The target is human putative ankyrin repeat domain-containing protein 20A5, and the binder is a helical miniprotein of 92 residues. Every complex described here is a computed model, and every binding outcome is a prediction rather than a measurement.

Target sequence: MKLFGFRSRRGQTVLGSIDHLYTGSGYRIRYSELQKIHKAAVKGDAAEMERCLARRSGDLDALDKQHRTALHLACASGHVKVVTLLVNRKCQIDIYDKENRTPLIQAVHCQEEACAVILLEHGANPNLKDIYGNTALHYAVYSESTSLAEKLLFHGENIEALDKV

Starting design: SLEGLSPAERYRRRRIEMVKKRLRAVNRFIRYAEMVRDGKPIDWDAFLRFASNPVGLLEYVFLKGVPDAEEALRRLYKRKREIERELYELEN

In silico complex, binder last:
Amino acid sequence: MKLFGFRSRRGQTVLGSIDHLYTGSGYRIRYSELQKIHKAAVKGDAAEMERCLARRSGDLDALDKQHRTALHLACASGHVKVVTLLVNRKCQIDIYDKENRTPLIQAVHCQEEACAVILLEHGANPNLKDIYGNTALHYAVYSESTSLAEKLLFHGENIEALDKV
Amino acid sequence: SLEGLSPAERYRRRRIEMVKKRLRAVNRFIRYAEMVRDGKPIDWDAFLRFASNPVGLLEYVFLKGVPDAEEALRRLYKRKREIERELYELEN
Repeated sequence: MKLFGFRSRRGQTVLGSIDHLYTGSGYRIRYSELQKIHKAAVKGDAAEMERCLARRSGDLDALDKQHRTALHLACASGHVKVVTLLVNRKCQIDIYDKENRTPLIQAVHCQEEACAVILLEHGANPNLKDIYGNTALHYAVYSESTSLAEKLLFHGENIEALDKV
Repeated sequence: SLEGLSPAERYRRRRIEMVKKRLRAVNRFIRYAEMVRDGKPIDWDAFLRFASNPVGLLEYVFLKGVPDAEEALRRLYKRKREIERELYELEN
């Protein structure tokens, strides 16, 4: 990439970490390997999610083999009703998957703005970094999601102010 | 003092400060684009530090894929006018 038609001497770019390290689609899911709560999250089946949690509330934050919670999977799939149900049940918001991606990072990467907004309103930290050093903002900028990038920046400033108390 | 302000007024002031930061970032991108247009040397490390800052990164959206400094300047001045309008509306 070039800066205004001009390339750095070292080939560095503003978004180079994304361009070099990430070209894939969203999550790769082997459905047969998932627990019932993860299957419900992938399908967006809020009723089945309710039944799973009624039977075994301890599954709220259960991890699959890729260290994903139901919240990760629902956010990646854009299932707003399931995301809302999970956050209202007080699931852990900022759990890392194997690539240190939080549900917020995954929602933004998959361009699921409604899910990202719900997470931000429930205290998701937009400043957490994945294994590539990228925050959700990097993915919003990569996808040219200006409205979401502005929301991420504003919530990031709010969290920093509270931490300085 | 800020402690005498309602939560809504504190929120409004935070919005104003963020918009001002965005405007300063756009103005800095303009200076870099002018240097490129004019054939002046660029401190690439300083630019990357600035553009990696969250506010710089946000405003970089409007420069993605831009082919040259002249188009960058056209986009940046358009963006600057939009931010200045936003700031005026928040302050008035």

The starting design lays its third helix against the target's helices, with Leu57, Leu58 and Val61 meeting a surface that includes target Leu137, Val141 and Leu153. Its first helix covers target Phe154 and forms salt bridges with target Glu150 and Glu157. Binder residues including Val36, Trp44 and Leu63 gather around the target's N-terminal loop. Each variant is built on the best design so far, the parent sequence, and compared with it.

What does K64I do to a binder loop whose lysine touches target Leu15, pairs with Glu144 and hydrogen-bonds to the Tyr142 backbone? It is predicted to diminish binding. Isoleucine keeps only the Leu15 contact, and the loss of the charged amine that served both polar partners probably explains the cost.

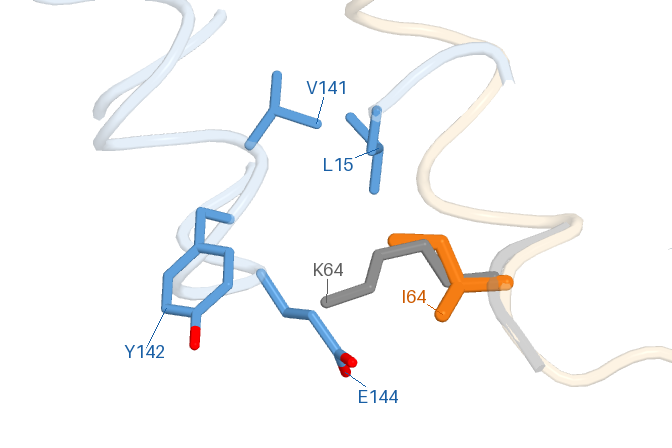
K64I beside target Leu15, Val141, Tyr142 and Glu144, with the old side chain gray, the new one orange and target residues blue. Throughout, dashed lines are the polar contacts of just the one model drawn; the discussion ignores those that don't recur across predictions.

What about K21R+W44F, where the first-helix lysine pairs with target Glu157 and the second-helix tryptophan rests on target Leu3 and Ser8? Computed binding stays about level, and neither substitution is kept. Arginine preserves the salt bridge and phenylalanine settles against target Phe6, so each may be an adequate stand-in.

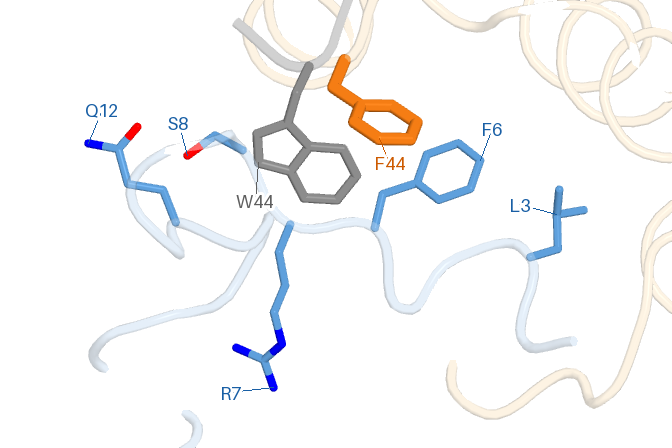
W44F with target Leu3, Phe6, Arg7, Ser8 and Gln12.

Arg22, in the binder's first helix, forms a salt bridge with target Glu150, so what follows from R22M? Predicted affinity increases slightly, and R22M enters the parent sequence. Methionine only grazes Glu150, but binder Arg15 takes over the salt bridge, which may be why the original charge can be spared.

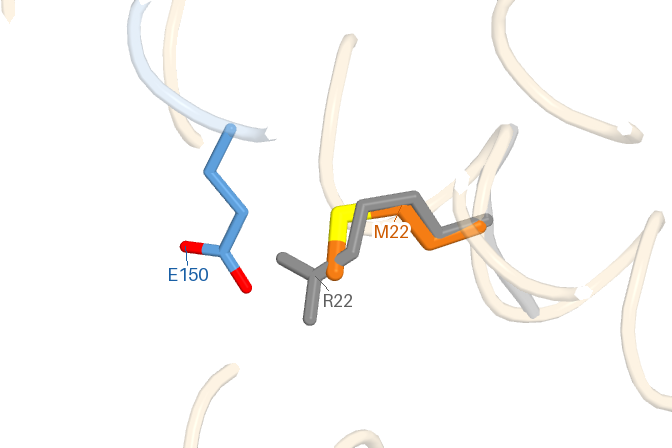
R22M next to target Glu150.

How does P67R fare, replacing a binder loop proline that just brushes target Phe4 and Gly5? It is predicted to boost binding slightly and is carried forward. Arginine makes only glancing contact with target Phe6, while binder Val66 regains a contact with target Phe4. The benefit may come indirectly, from freeing the loop of proline's backbone constraint.

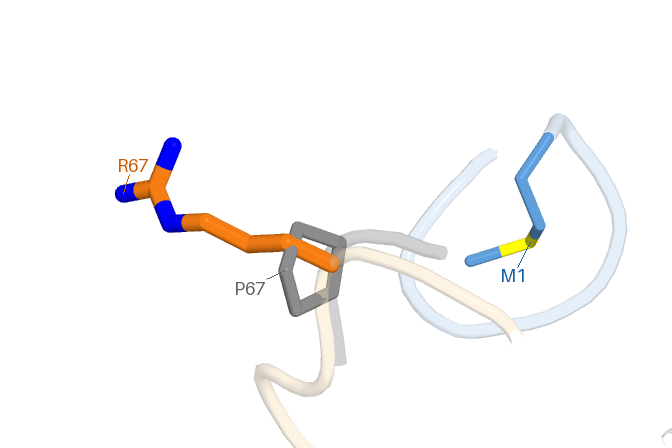
P67R shown with target Met1.

What happens when M18V shortens a first-helix side chain lying against target Leu153 and Phe154? Predicted affinity hardly moves, so methionine stays. Valine reaches both residues and target Glu157 too, suggesting that a smaller nonpolar group suffices.

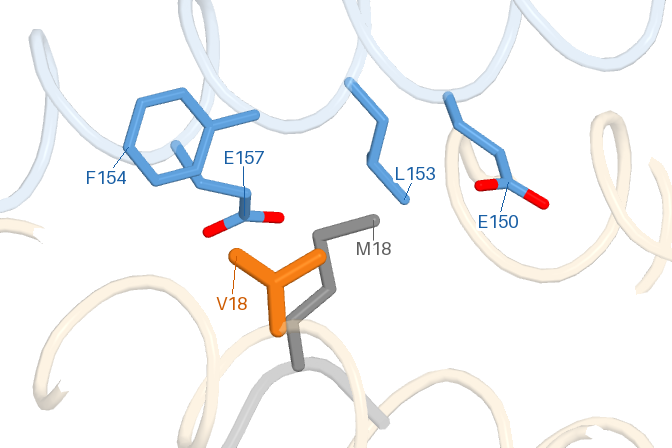
M18V among target Glu150, Leu153, Phe154 and Glu157.

And A69P, at a fourth-helix alanine with no lasting hold on the target? Computed binding is essentially unchanged, and the parent sequence stands. Proline skims target Phe4, probably too lightly to matter.

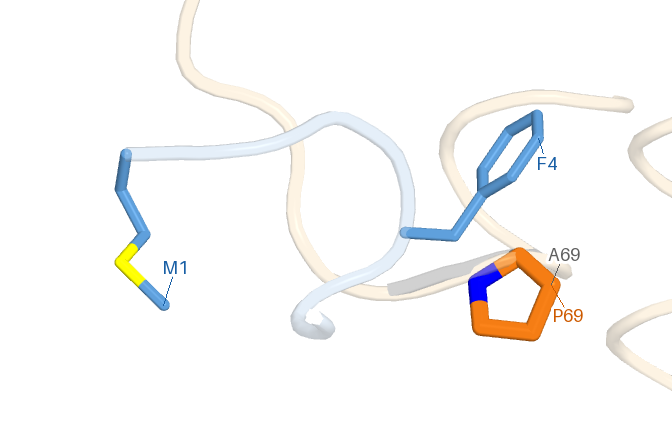
A69P with target Met1 and Phe4.

Binder Val61 sits in the third helix against target Val141 and Glu144, so what comes of V61I? Computed binding goes up, and the substitution is kept. Isoleucine holds both contacts and extends to target Thr146. Its extra carbon probably fills this part of the interface more snugly.

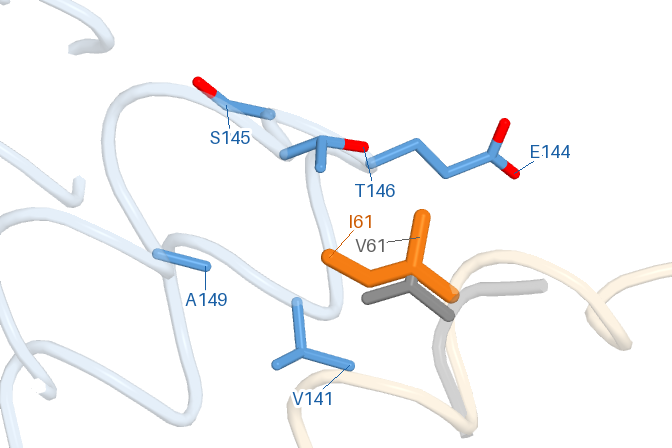
V61I amid target Val141, Glu144, Ser145, Thr146 and Ala149.

What if V66Q puts a polar side chain where a binder loop valine leans on target Phe4? Predicted affinity decreases, and valine stays. Gln66 makes a backbone-to-backbone hydrogen bond with target Leu3 but gives up Phe4, and binder Lys64 loses its bond to target Tyr142. The new bond apparently cannot repay those losses.

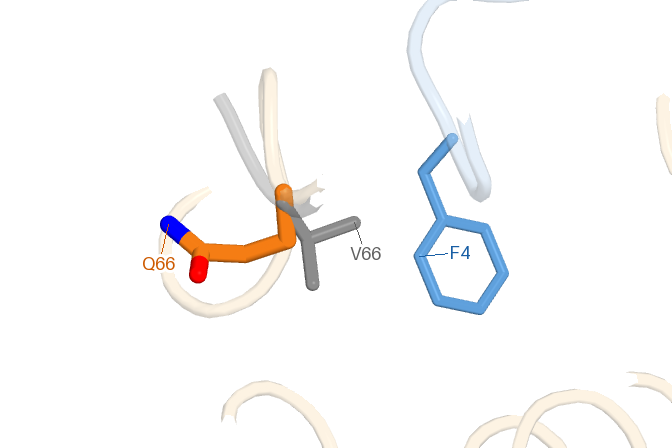
V66Q beside target Phe4.

Where does K21R+V55Y lead, given that binder Lys21 pairs with target Glu157 and third-helix Val55 touches target Leu153? The pair is predicted to boost binding, and both join the parent sequence. Arg21 keeps the salt bridge, while Tyr55 covers Leu153 and adds a hydrogen bond to Glu157. Tyrosine plausibly suits a nonpolar patch beside an acid, but neither substitution is tested alone, so the credit belongs to the pair.

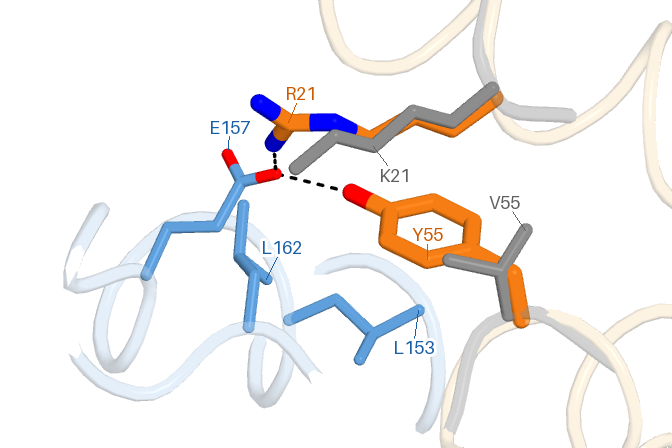
K21R+V55Y with target Leu153, Glu157 and Leu162.

Binder Met18 now rests on target Phe154, so what does the aromatic ring of M18F bring? Computed binding is much the same, and the variant is set aside. The ring touches target Glu150, Leu153 and Phe154, but binder Met22 loses Glu150, so contact may simply be redistributed.

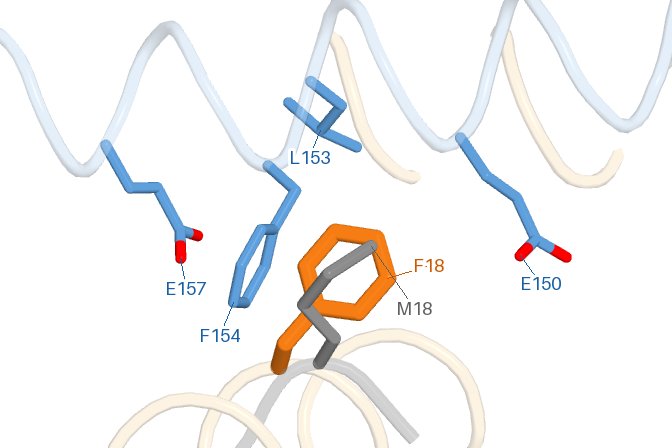
M18F among target Glu150, Leu153, Phe154 and Glu157.

What of W44F+L48D in the second helix, where tryptophan spans target Leu3, Phe6, Arg7 and Ser8, and leucine meets target Gln12? Predicted affinity holds roughly steady, and neither is adopted. The binder shifts, bringing Phe44 to target Lys2 and Asp48 to target Ser8. Its Arg21 and Tyr55 lose their polar bonds to target Glu157, but Arg21 finds target Ile159 and Glu160, which may compensate.

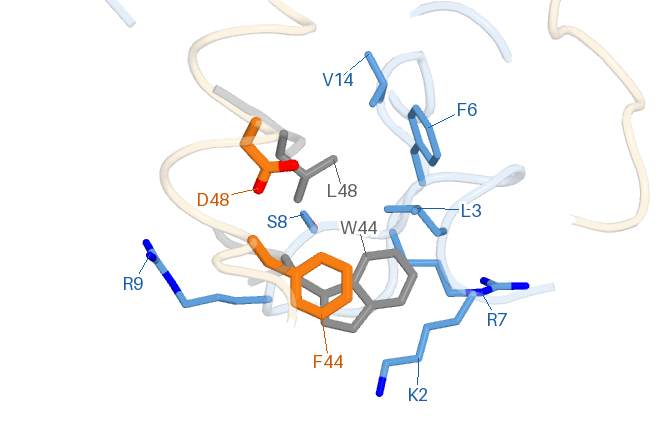
W44F+L48D with target Lys2, Leu3, Phe6, Arg7, Ser8, Arg9 and Val14.

Phe29, in the binder's first helix, has only faint contact with target Phe4, so what should we expect of F29E? Computed binding goes down sharply, and phenylalanine stays. The modelled complex no longer settles into a reliable arrangement, so new contacts cannot be read. The old contact does not explain so large an effect; perhaps the charge disrupts the binder's own hydrophobic packing.

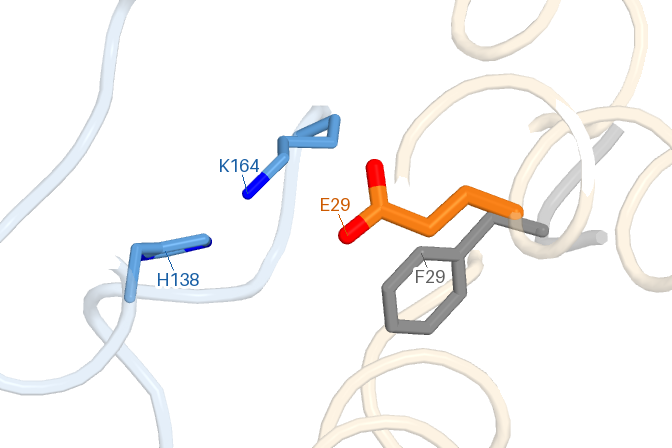
F29E, with the old binder laid onto the new pose and target His138 and Lys164 drawn.

How does F62S play out, when the third-helix ring it removes lies on target Thr146? Predicted affinity is little changed, and the parent sequence is retained. Serine has no consistent target partner, which suggests that the ring's contact contributes little.

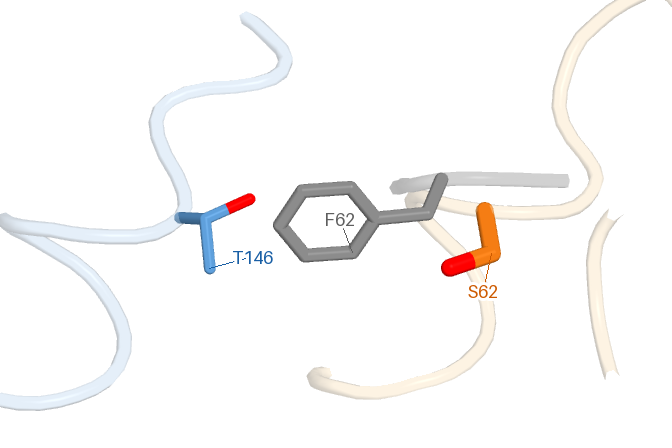
F62S beside target Thr146.

What does R14E do by reversing the charge of a first-helix arginine that touches target Phe154 and hydrogen-bonds to its backbone? Computed binding remains comparable, and arginine stays. Glutamate loses the bond but still lies against Phe154, so that bond seems dispensable.

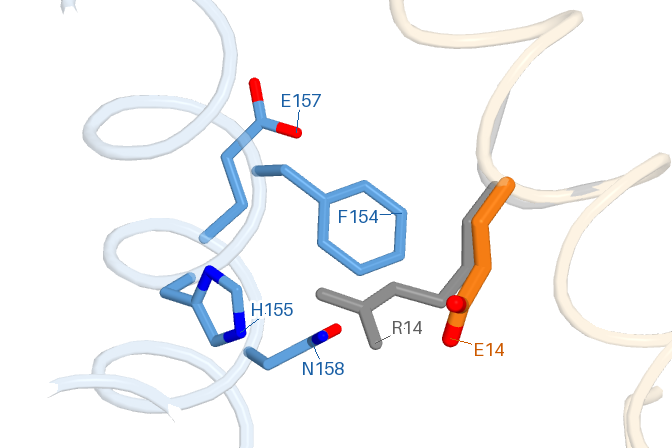
R14E with target Phe154, His155, Glu157 and Asn158.

Binder Ile61 contacts target Val141, Glu144 and Thr146, so how does I61T compare? It is predicted to diminish binding and is not kept. Threonine retains Val141 and Thr146 but loses Glu144. Since isoleucine also outranks valine, the site appears to reward nonpolar bulk more than merely reaching Thr146.

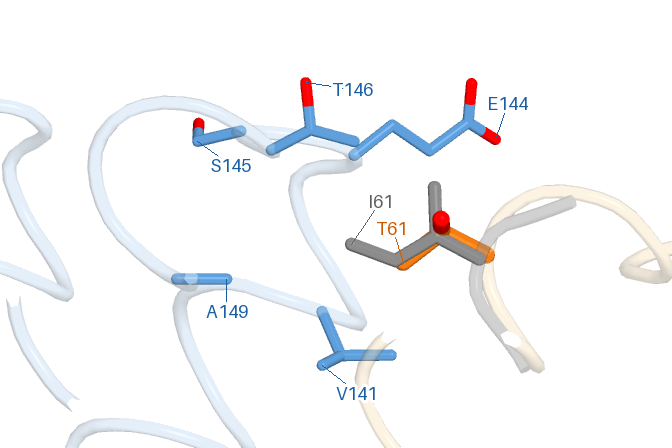
I61T amid target Val141, Glu144, Ser145, Thr146 and Ala149.

What happens when W44I removes the binder's broad ring from target Leu3, Phe6, Arg7 and Ser8? Predicted affinity is about the same, and tryptophan remains. Isoleucine touches only Phe6. As with the variants carrying phenylalanine here, the target's loop may adapt to different hydrophobic shapes.

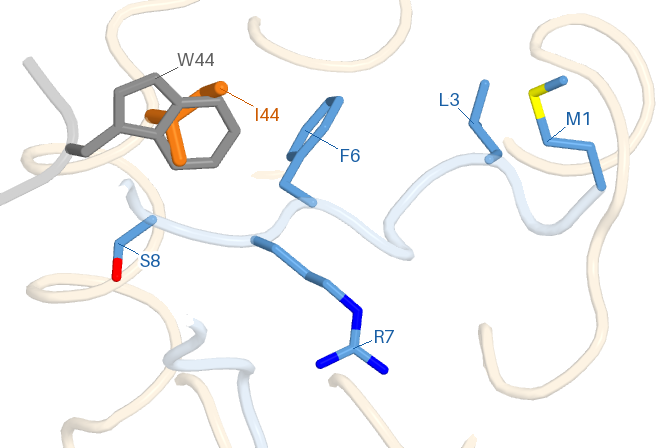
W44I with target Met1, Leu3, Phe6, Arg7 and Ser8.

And R14I, which puts a nonpolar group in place of the binder arginine bonded to the backbone of target Phe154? Computed binding shows no real change, and the parent sequence stands. Isoleucine touches target Phe154, Glu157 and Asn158, while binder Arg10 gains hydrogen bonding to Asn158. Contact with Phe154 survives with every residue tried here, which may explain the tolerance.

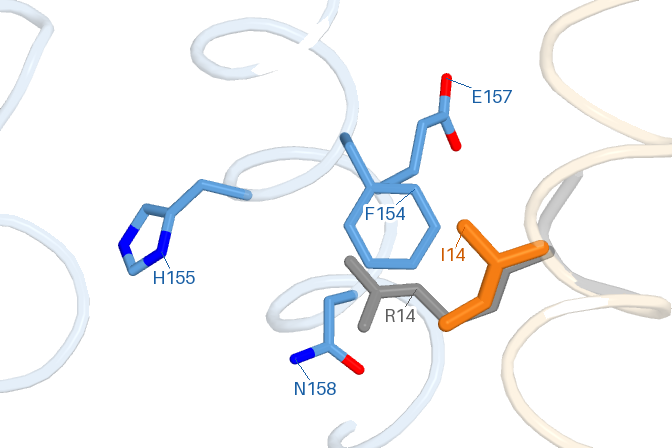
R14I with target Phe154, His155, Glu157 and Asn158.

The best design overall carries K21R+R22M+V55Y+V61I+P67R. Its predicted binding is far stronger than that of the starting design, and its interface is modelled with confidence.

Final design: SLEGLSPAERYRRRRIEMVKRMLRAVNRFIRYAEMVRDGKPIDWDAFLRFASNPYGLLEYIFLKGVRDAEEALRRLYKRKREIERELYELEN

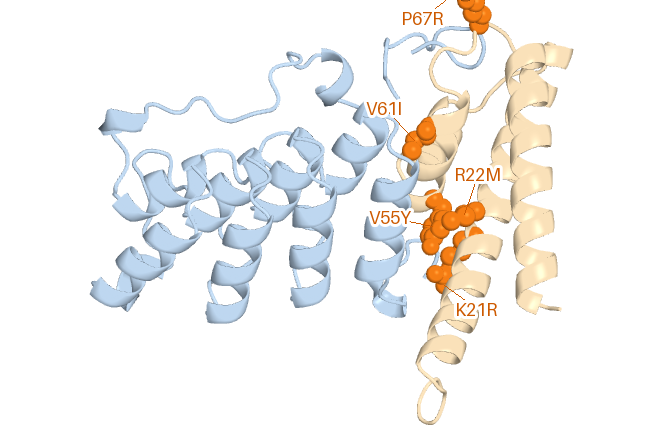
The whole final complex, with the target pale blue, the binder pale orange and the side chains that differ from the start as orange spheres.

So what does this target want from a binder? The predictions favor a hydrophobic third helix, with isoleucine at position 61 against target Val141, Glu144 and Thr146, followed by a lysine at 64 that can reach target Glu144 and the Tyr142 backbone. They favor binder Arg21 and Tyr55 together around target Glu157, and a nonpolar residue such as valine at 66 against target Phe4. Methionine at 22 and arginine at 67 offer smaller predicted gains.

Binder positions 14, 18, 44 and 62 tolerate the replacements tried, even though all touch the target. What the predictions argue against is stripping the charge from binder position 64, placing polar side chains at 61 or 66, and above all exchanging the binder's Phe29 for an acid.